Mutating a minibinder against thiol peroxidase

The surface of thiol peroxidase that this binder covers is built largely from loops and helices, with exposed hydrophobic side chains lying among charged ones. The binder, 72 residues long, meets it with two helices.

Target sequence: MIIENKQERTGVVTFKGKPVTLAGRELTVGDAAPDVALVAANLSDVLPLASSEGTARLFVIVPSVDTSVCSMESKKFSEALKAFPADAPVTTFVVSVDLPFAQKRWCGAEGVDNLRLLSDYRGLPWGNAWGLTIKEMSLLARAVYVVDKSGRVTYREIVGEVAQEPDYAAAIAALKAASV

Starting binder: GSFFKEFIRMLLRNLRIDKKEFEEFIKEQKEKKKKSKNKEEIKEAEWYIKNGEEALKEAKKLIKRAKKLLKA

Backbone model:
Amino acid sequence: MIIENKQERTGVVTFKGKPVTLAGRELTVGDAAPDVALVAANLSDVLPLASSEGTARLFVIVPSVDTSVCSMESKKFSEALKAFPADAPVTTFVVSVDLPFAQKRWCGAEGVDNLRLLSDYRGLPWGNAWGLTIKEMSLLARAVYVVDKSGRVTYREIVGEVAQEPDYAAAIAALKAASV
Amino acid sequence: GSFFKEFIRMLLRNLRIDKKEFEEFIKEQKEKKKKSKNKEEIKEAEWYIKNGEEALKEAKKLIKRAKKLLKA
């Protein structure tokens, strides 16, 4: 088996105009999403895919939840998700390197209750597996992924400038399509 | 630029809050362990102390890195 190892990518993301490097293997539409442990607010390990079997998953990836852009993004997704039926087979994760207590503090302050916040704080194993780690800063890029019920990526957007917002309408449409 | 350092200053502020909250959480769990006569409560408190101390150690590392980035 010949494996092309693409562990670093340049030219994809800027942070406030400064070029940065994505570390980890690129994850594209059609790939099986790696199920790597993240940490929940109660400090327990969670496997995102195993913990959400039977659902389509929206992954909202942010550098930090407690910034104005990241807070606005998470709140907009939280509001958009209210249009889904209460029993819709969808799960939404917000993934960042913020420590679990910072995520819990943000969740309580913003009043969002339909997002599952998960932390990659233990050295970015999830970010590395998904190719979303900003090497220079040890933060995650801003991105949106949809993973269908079978565990395959069906939509992705890596936001080219970290300070900019993703395409909310496209992400929600992809999640809806994956949920049927 | 100035927006990059502004972001790092915000992150550093949050990390300092995290450090204080983990310190208080660990203190609360140690008091719970000391006062409890319930074996399951003691085991749970010990788990939280261990994992809280790990998170506190990581917060301190991240604070150090953030300070370095501000000086660059």

The binder's first helix runs from target residues F15 and M137, past D66, to F101 and R105. Its second faces the target's L43, Y121, R122 and S138. All structures and binding outcomes here are computed, and none is measured. Each trial mutates the running best, initially the starting binder. Mutated positions belong to the binder, and the residues they touch belong to the target.

Trial 1. Is F3E/F22K predicted to leave binding better or worse than in the starting design? Result: Far worse. In the first helix, F3 rests against target K16, and F22 against L99 and F101. The variant cannot be placed reliably, so its contacts are unknown. A lysine charge beside that hydrophobic pair is a plausible cost, although neither mutation is tested alone.

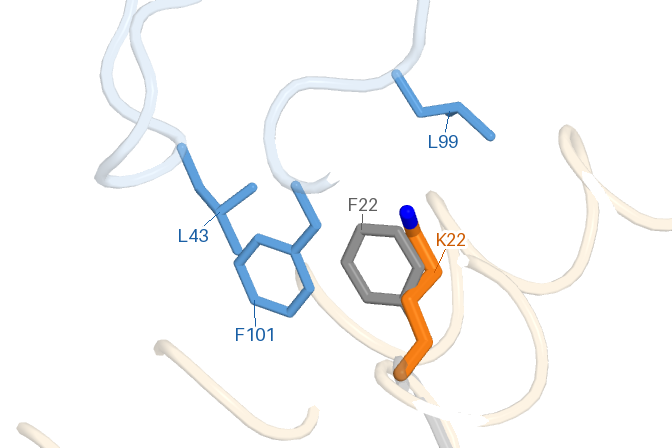
F22K near target L43, L99 and F101, with the variant overlaid on the earlier design's pose, the old side chain gray, the new one orange and target residues blue. These views use one predicted model apiece and draw its polar contacts as dashes; the text goes by what most predictions agree on, which may be fewer bonds.

Trial 2. Would F7Q/E58F be expected to bind less well than the running best? Result: No, about as well. F7 touches target F15, T67, M137 and L139, whereas glutamine reaches only F15 and V65. In the second helix, F58 keeps glutamate's contact with Y121 and adds R122, while binder N51 loses its hydrogen bond to that arginine. Gains and losses may cancel, and neither mutation is kept.

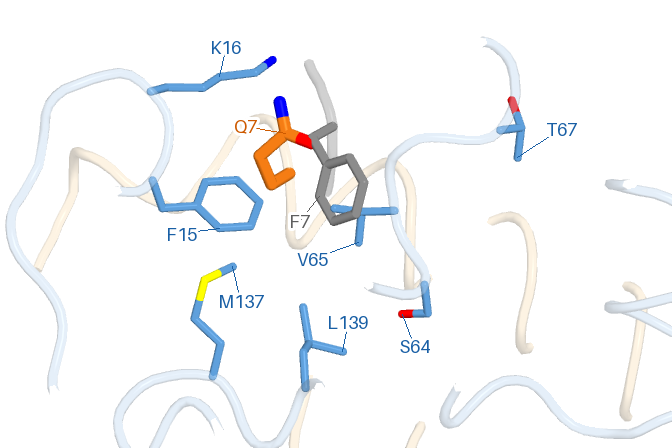
F7Q with nearby target residues, including F15, V65, T67, M137 and L139.

Trial 3. Does A55I/E58M make the modelled association less stable? Result: No, stability is about the same. A55 touches only target Y121, while the larger isoleucine also reaches L43, L99 and P100. M58 keeps Y121 and adds R122, but binder N51 again loses its hydrogen bond. That loss may offset the extra packing, and the starting design stays.

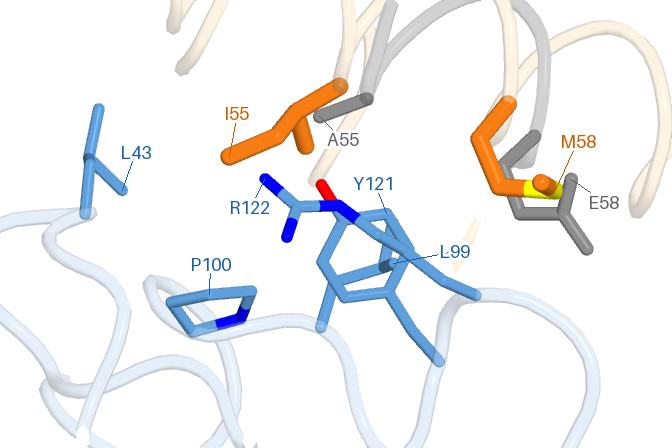
A55I/E58M among target L43, L99, P100, Y121 and R122.

Trial 4. Would G52W/E58L count as affinity maturation? Result: No, it sharply erodes predicted affinity. In the second helix, G52 only grazes target L43, and E58 lies against Y121. No dependable placement emerges for the variant. Tryptophan may be too bulky for a glycine's space, though its effect cannot be separated from the leucine's.

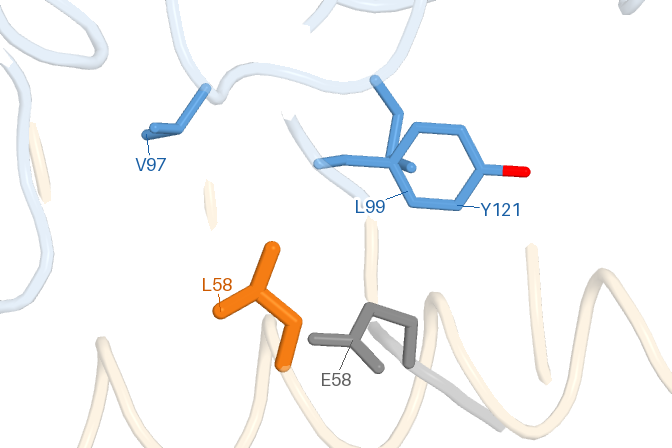
E58L beside target V97, L99 and Y121.

Trial 5. Does F4V/A59L leave binding intact? Result: No, it is predicted to impair binding. F4, early in the first helix, leans on target M137, while A59 in the second scarcely reaches L99. The new contacts are uncertain. Valine is short and a poor helix former, and leucine could crowd its neighbours, so either may contribute.

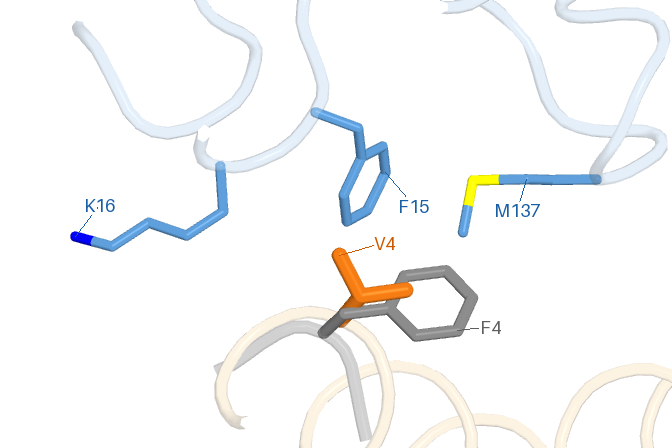
F4V near target F15, K16 and M137.

Trial 6. With F4W/D18F, does the binder become less sticky toward the target? Result: Yes, far less sticky, by prediction. F4 contacts target M137, and D18, midway along the first helix, touches L99 and forms a salt bridge with R105. The variant has no trustworthy bound structure, but phenylalanine cannot supply that charge pair, and tryptophan may fit poorly too.

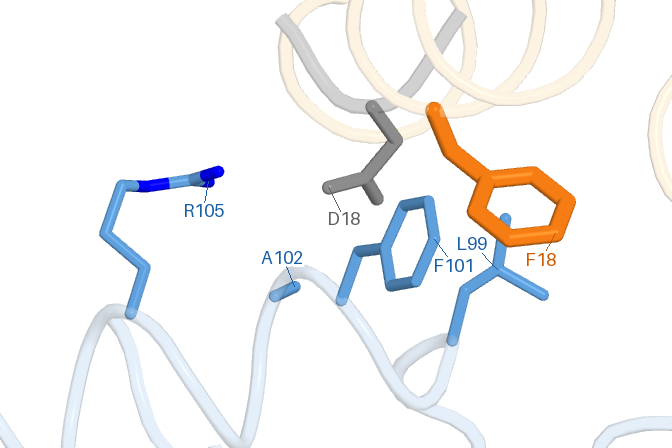
D18F beside target L99, F101, A102 and R105.

Trial 7. Does I17D/F25I leave computed binding better or worse than in the running best? Result: Much worse. Along the first helix, I17 lies against target R105 and F25 against F101. Where the variant sits is unclear. Losing the contact between two aromatic rings is one possible cause, and losing isoleucine's packing against the arginine is another.

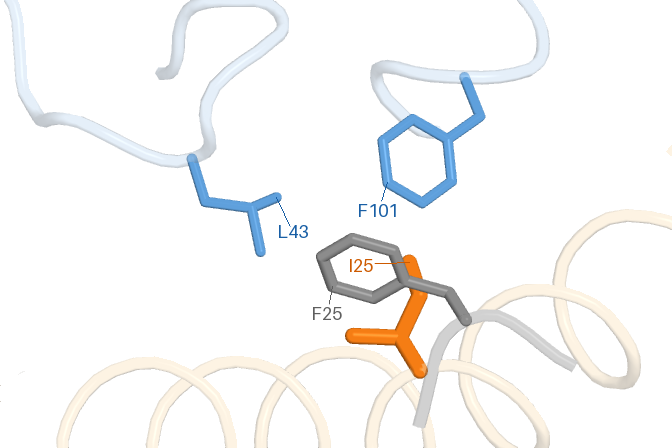
F25I beside target L43 and F101.

Trial 8. Would E21D/F25I bind less well than the running best? Result: Yes, it is predicted to bind far less well. E21 nestles against target R105 and forms a salt bridge with it, while F25 meets F101. The new contacts cannot be read with confidence. Aspartate keeps the charge but has less reach, and the recurrence of F25I adds suspicion to the missing ring.

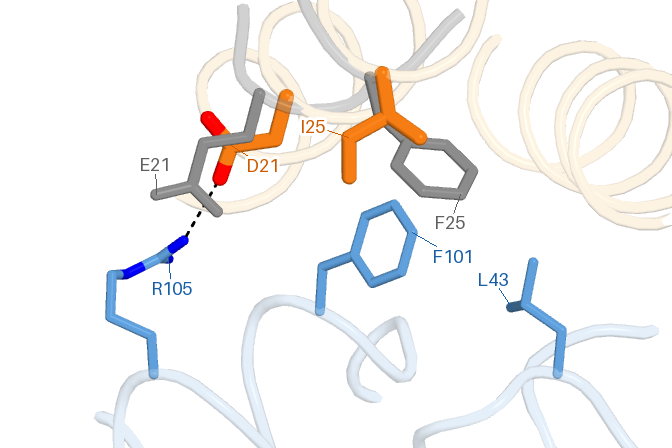
E21D/F25I with target L43, F101 and R105.

Trial 9. Does F3W/F25E destabilize the association? Result: Yes, the modelled association is much less stable. The mutations enlarge the ring beside target K16 and replace the ring against F101 with a charge. No reliable arrangement is found, but glutamate would plausibly be a poor partner for F101. The starting design remains the running best.

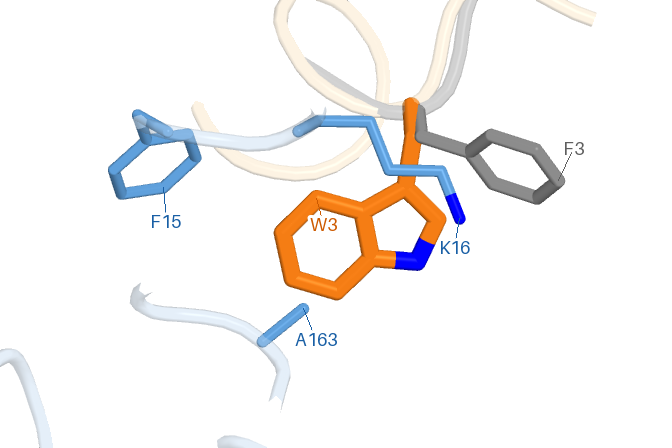
F3W near target F15, K16 and A163.

Trial 10. Would F4M/F22Y be considered an affinity-maturing change? Result: Yes, predicted affinity rises. Flexible M4 keeps phenylalanine's contact with target M137 and adds F15. Y22 preserves the ring's packing on L99 and F101 and adds a hydrogen bond to the F101 backbone. Either gain may matter, and both mutations enter the running best.

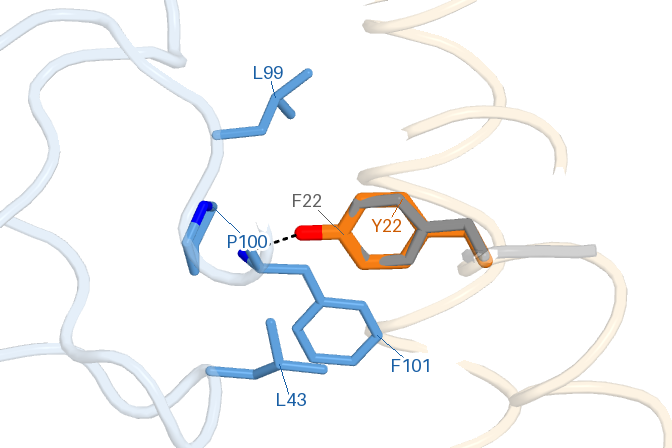
F22Y among target L43, L99, P100 and F101.

Trial 11. Does binding survive I17W/F25I intact? Result: No, predicted binding is badly impaired. The original side chains meet target R105 and F101, and their replacements cannot be positioned with any certainty. F25I has now fared poorly with three different partners, which suggests that the ring matters without isolating its effect.

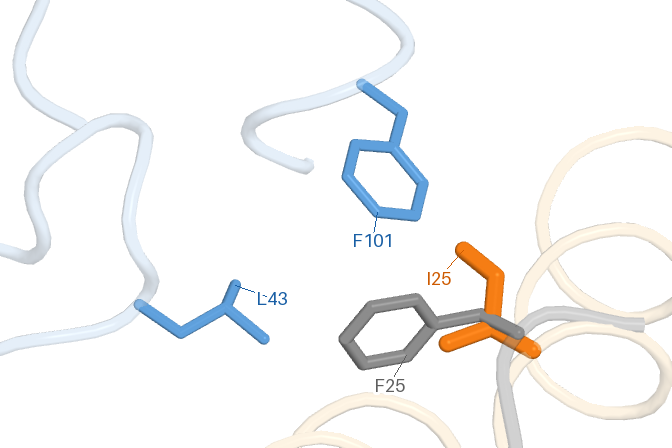
F25I with target L43 and F101.

Trial 12. Is the I17Q/R65T variant expected to be less sticky? Result: Yes, less sticky. Q17 lies against target R105 as isoleucine does, but T65, late in the second helix, loses arginine's hydrogen bond to S138 and makes no lasting contact. Threonine is probably too short to reach. New packing elsewhere, including binder L11 on target L139, apparently fails to compensate.

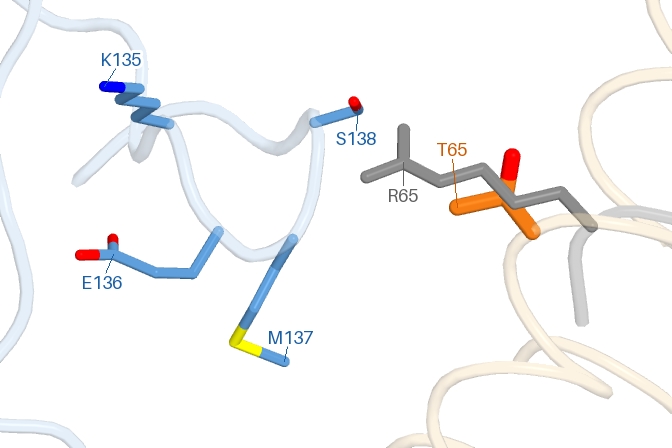
R65T near target K135, E136, M137 and S138.

Trial 13. Is binding better or worse with F3E/N51Q? Result: Better, by prediction. In the running best, N51 touches only target L43. The longer glutamine keeps that contact and hydrogen bonds to R122. E3 merely brushes K16, where phenylalanine packs, though its charge may suit the lysine, and binder M4 gains contact with target K18. Both mutations are carried forward, and F22K now looks the likelier culprit in trial 1.

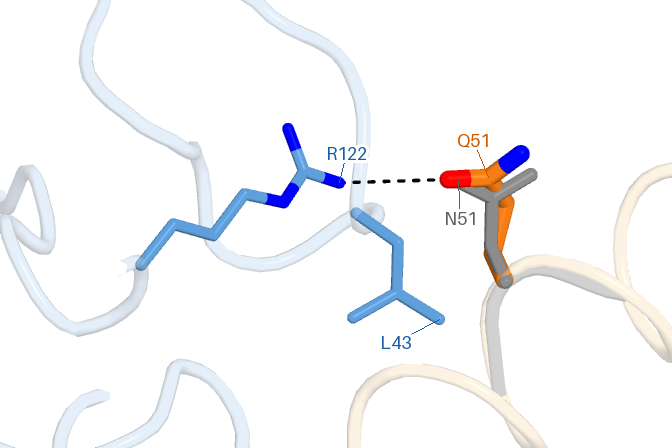
N51Q beside target L43 and R122.

Trial 14. Would N14E/A55L bind less well than the running best? Result: No, it is expected to bind better. N14 hydrogen bonds to target D66. Glutamate gives that up and brings like charges close, yet gains a salt bridge and a backbone hydrogen bond with R105. L55 extends alanine's Y121 contact to L43 and P100. Binder D18 and E54 also gain hydrogen bonds, to the A102 backbone and Y121 respectively. Together these seem to outweigh the repulsion, and both mutations are kept.

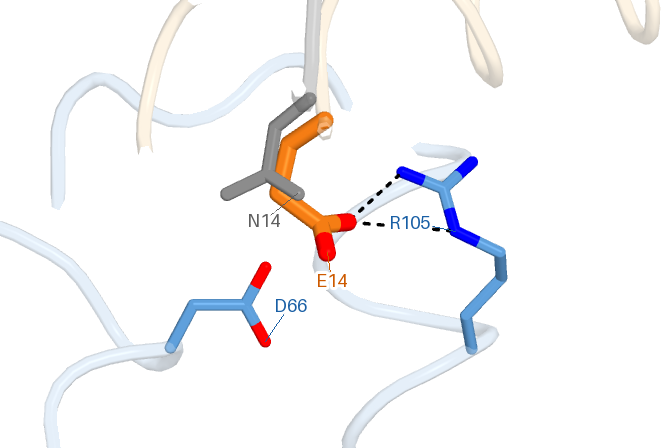
N14E with target D66 and R105.

Trial 15. Does M4I/Y22L make the complex less stable? Result: Yes, computed stability falls steeply. I4 still touches target F15 and M137, along with K18. L22 retains contact with F101 but loses L99 and the backbone hydrogen bond, and binder F7, M10 and E14 each shed a contact. Removing the tyrosine seems the likelier cause.

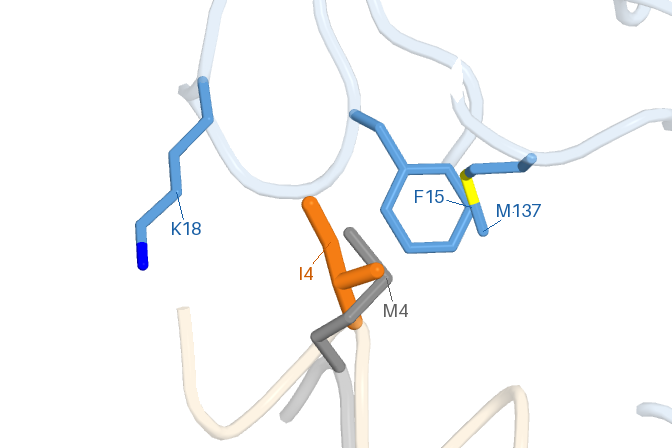
M4I near target F15, K18 and M137.

Trial 16. Does E58D/R65L mature affinity? Result: No, predicted affinity drops greatly. E58 rests on target Y121, and R65 hydrogen bonds to S138. The variant's placement is unresolved, but aspartate offers less length for packing, and leucine's side chain cannot hydrogen bond. Neither mutation is kept.

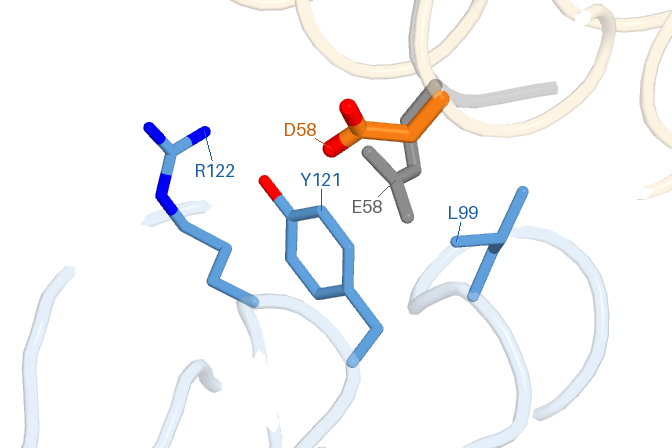
E58D beside target L99, Y121 and R122.

The overall best is the design from trial 14, carrying F3E/F4M/N14E/F22Y/N51Q/A55L. It is predicted to bind far better than the start, and its interface is modelled with confidence.

Final binder: GSEMKEFIRMLLRELRIDKKEYEEFIKEQKEKKKKSKNKEEIKEAEWYIKQGEELLKEAKKLIKRAKKLLKA

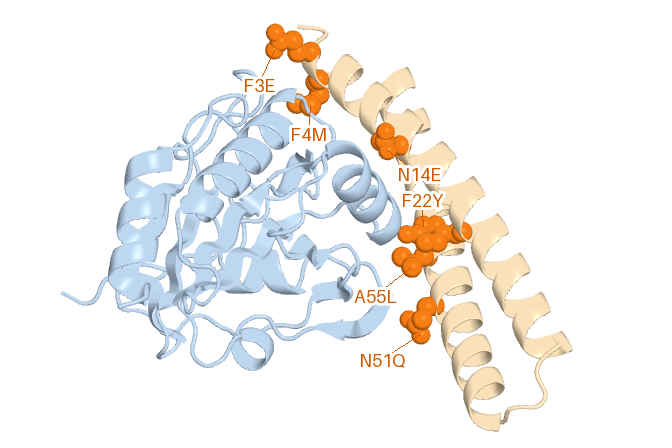
The whole final complex, with the target pale blue, the binder pale orange and side chains that differ from the start as orange spheres.

What does this target want from a binder? Because the mutations come in pairs, preferences at single positions remain inferences. On the first helix, the predictions favor aromatic Y22 and F25 against target F101, with the tyrosine also bonding to the backbone. They favor acidic E14, D18 and E21 around target R105, and hydrophobic M4 and F7 over target F15 and M137, although F7Q is tolerated alongside E58F.

On the second helix, they favor L55 against target L43, P100 and Y121, together with polar partners for target R122 at binder Q51 and E54, and a long hydrogen bond donor, R65, reaching target S138. They argue against removing the rings at binder positions 22 and 25, replacing or shortening the acids at 18 and 21, putting bulk at 52, or giving up the arginine at 65.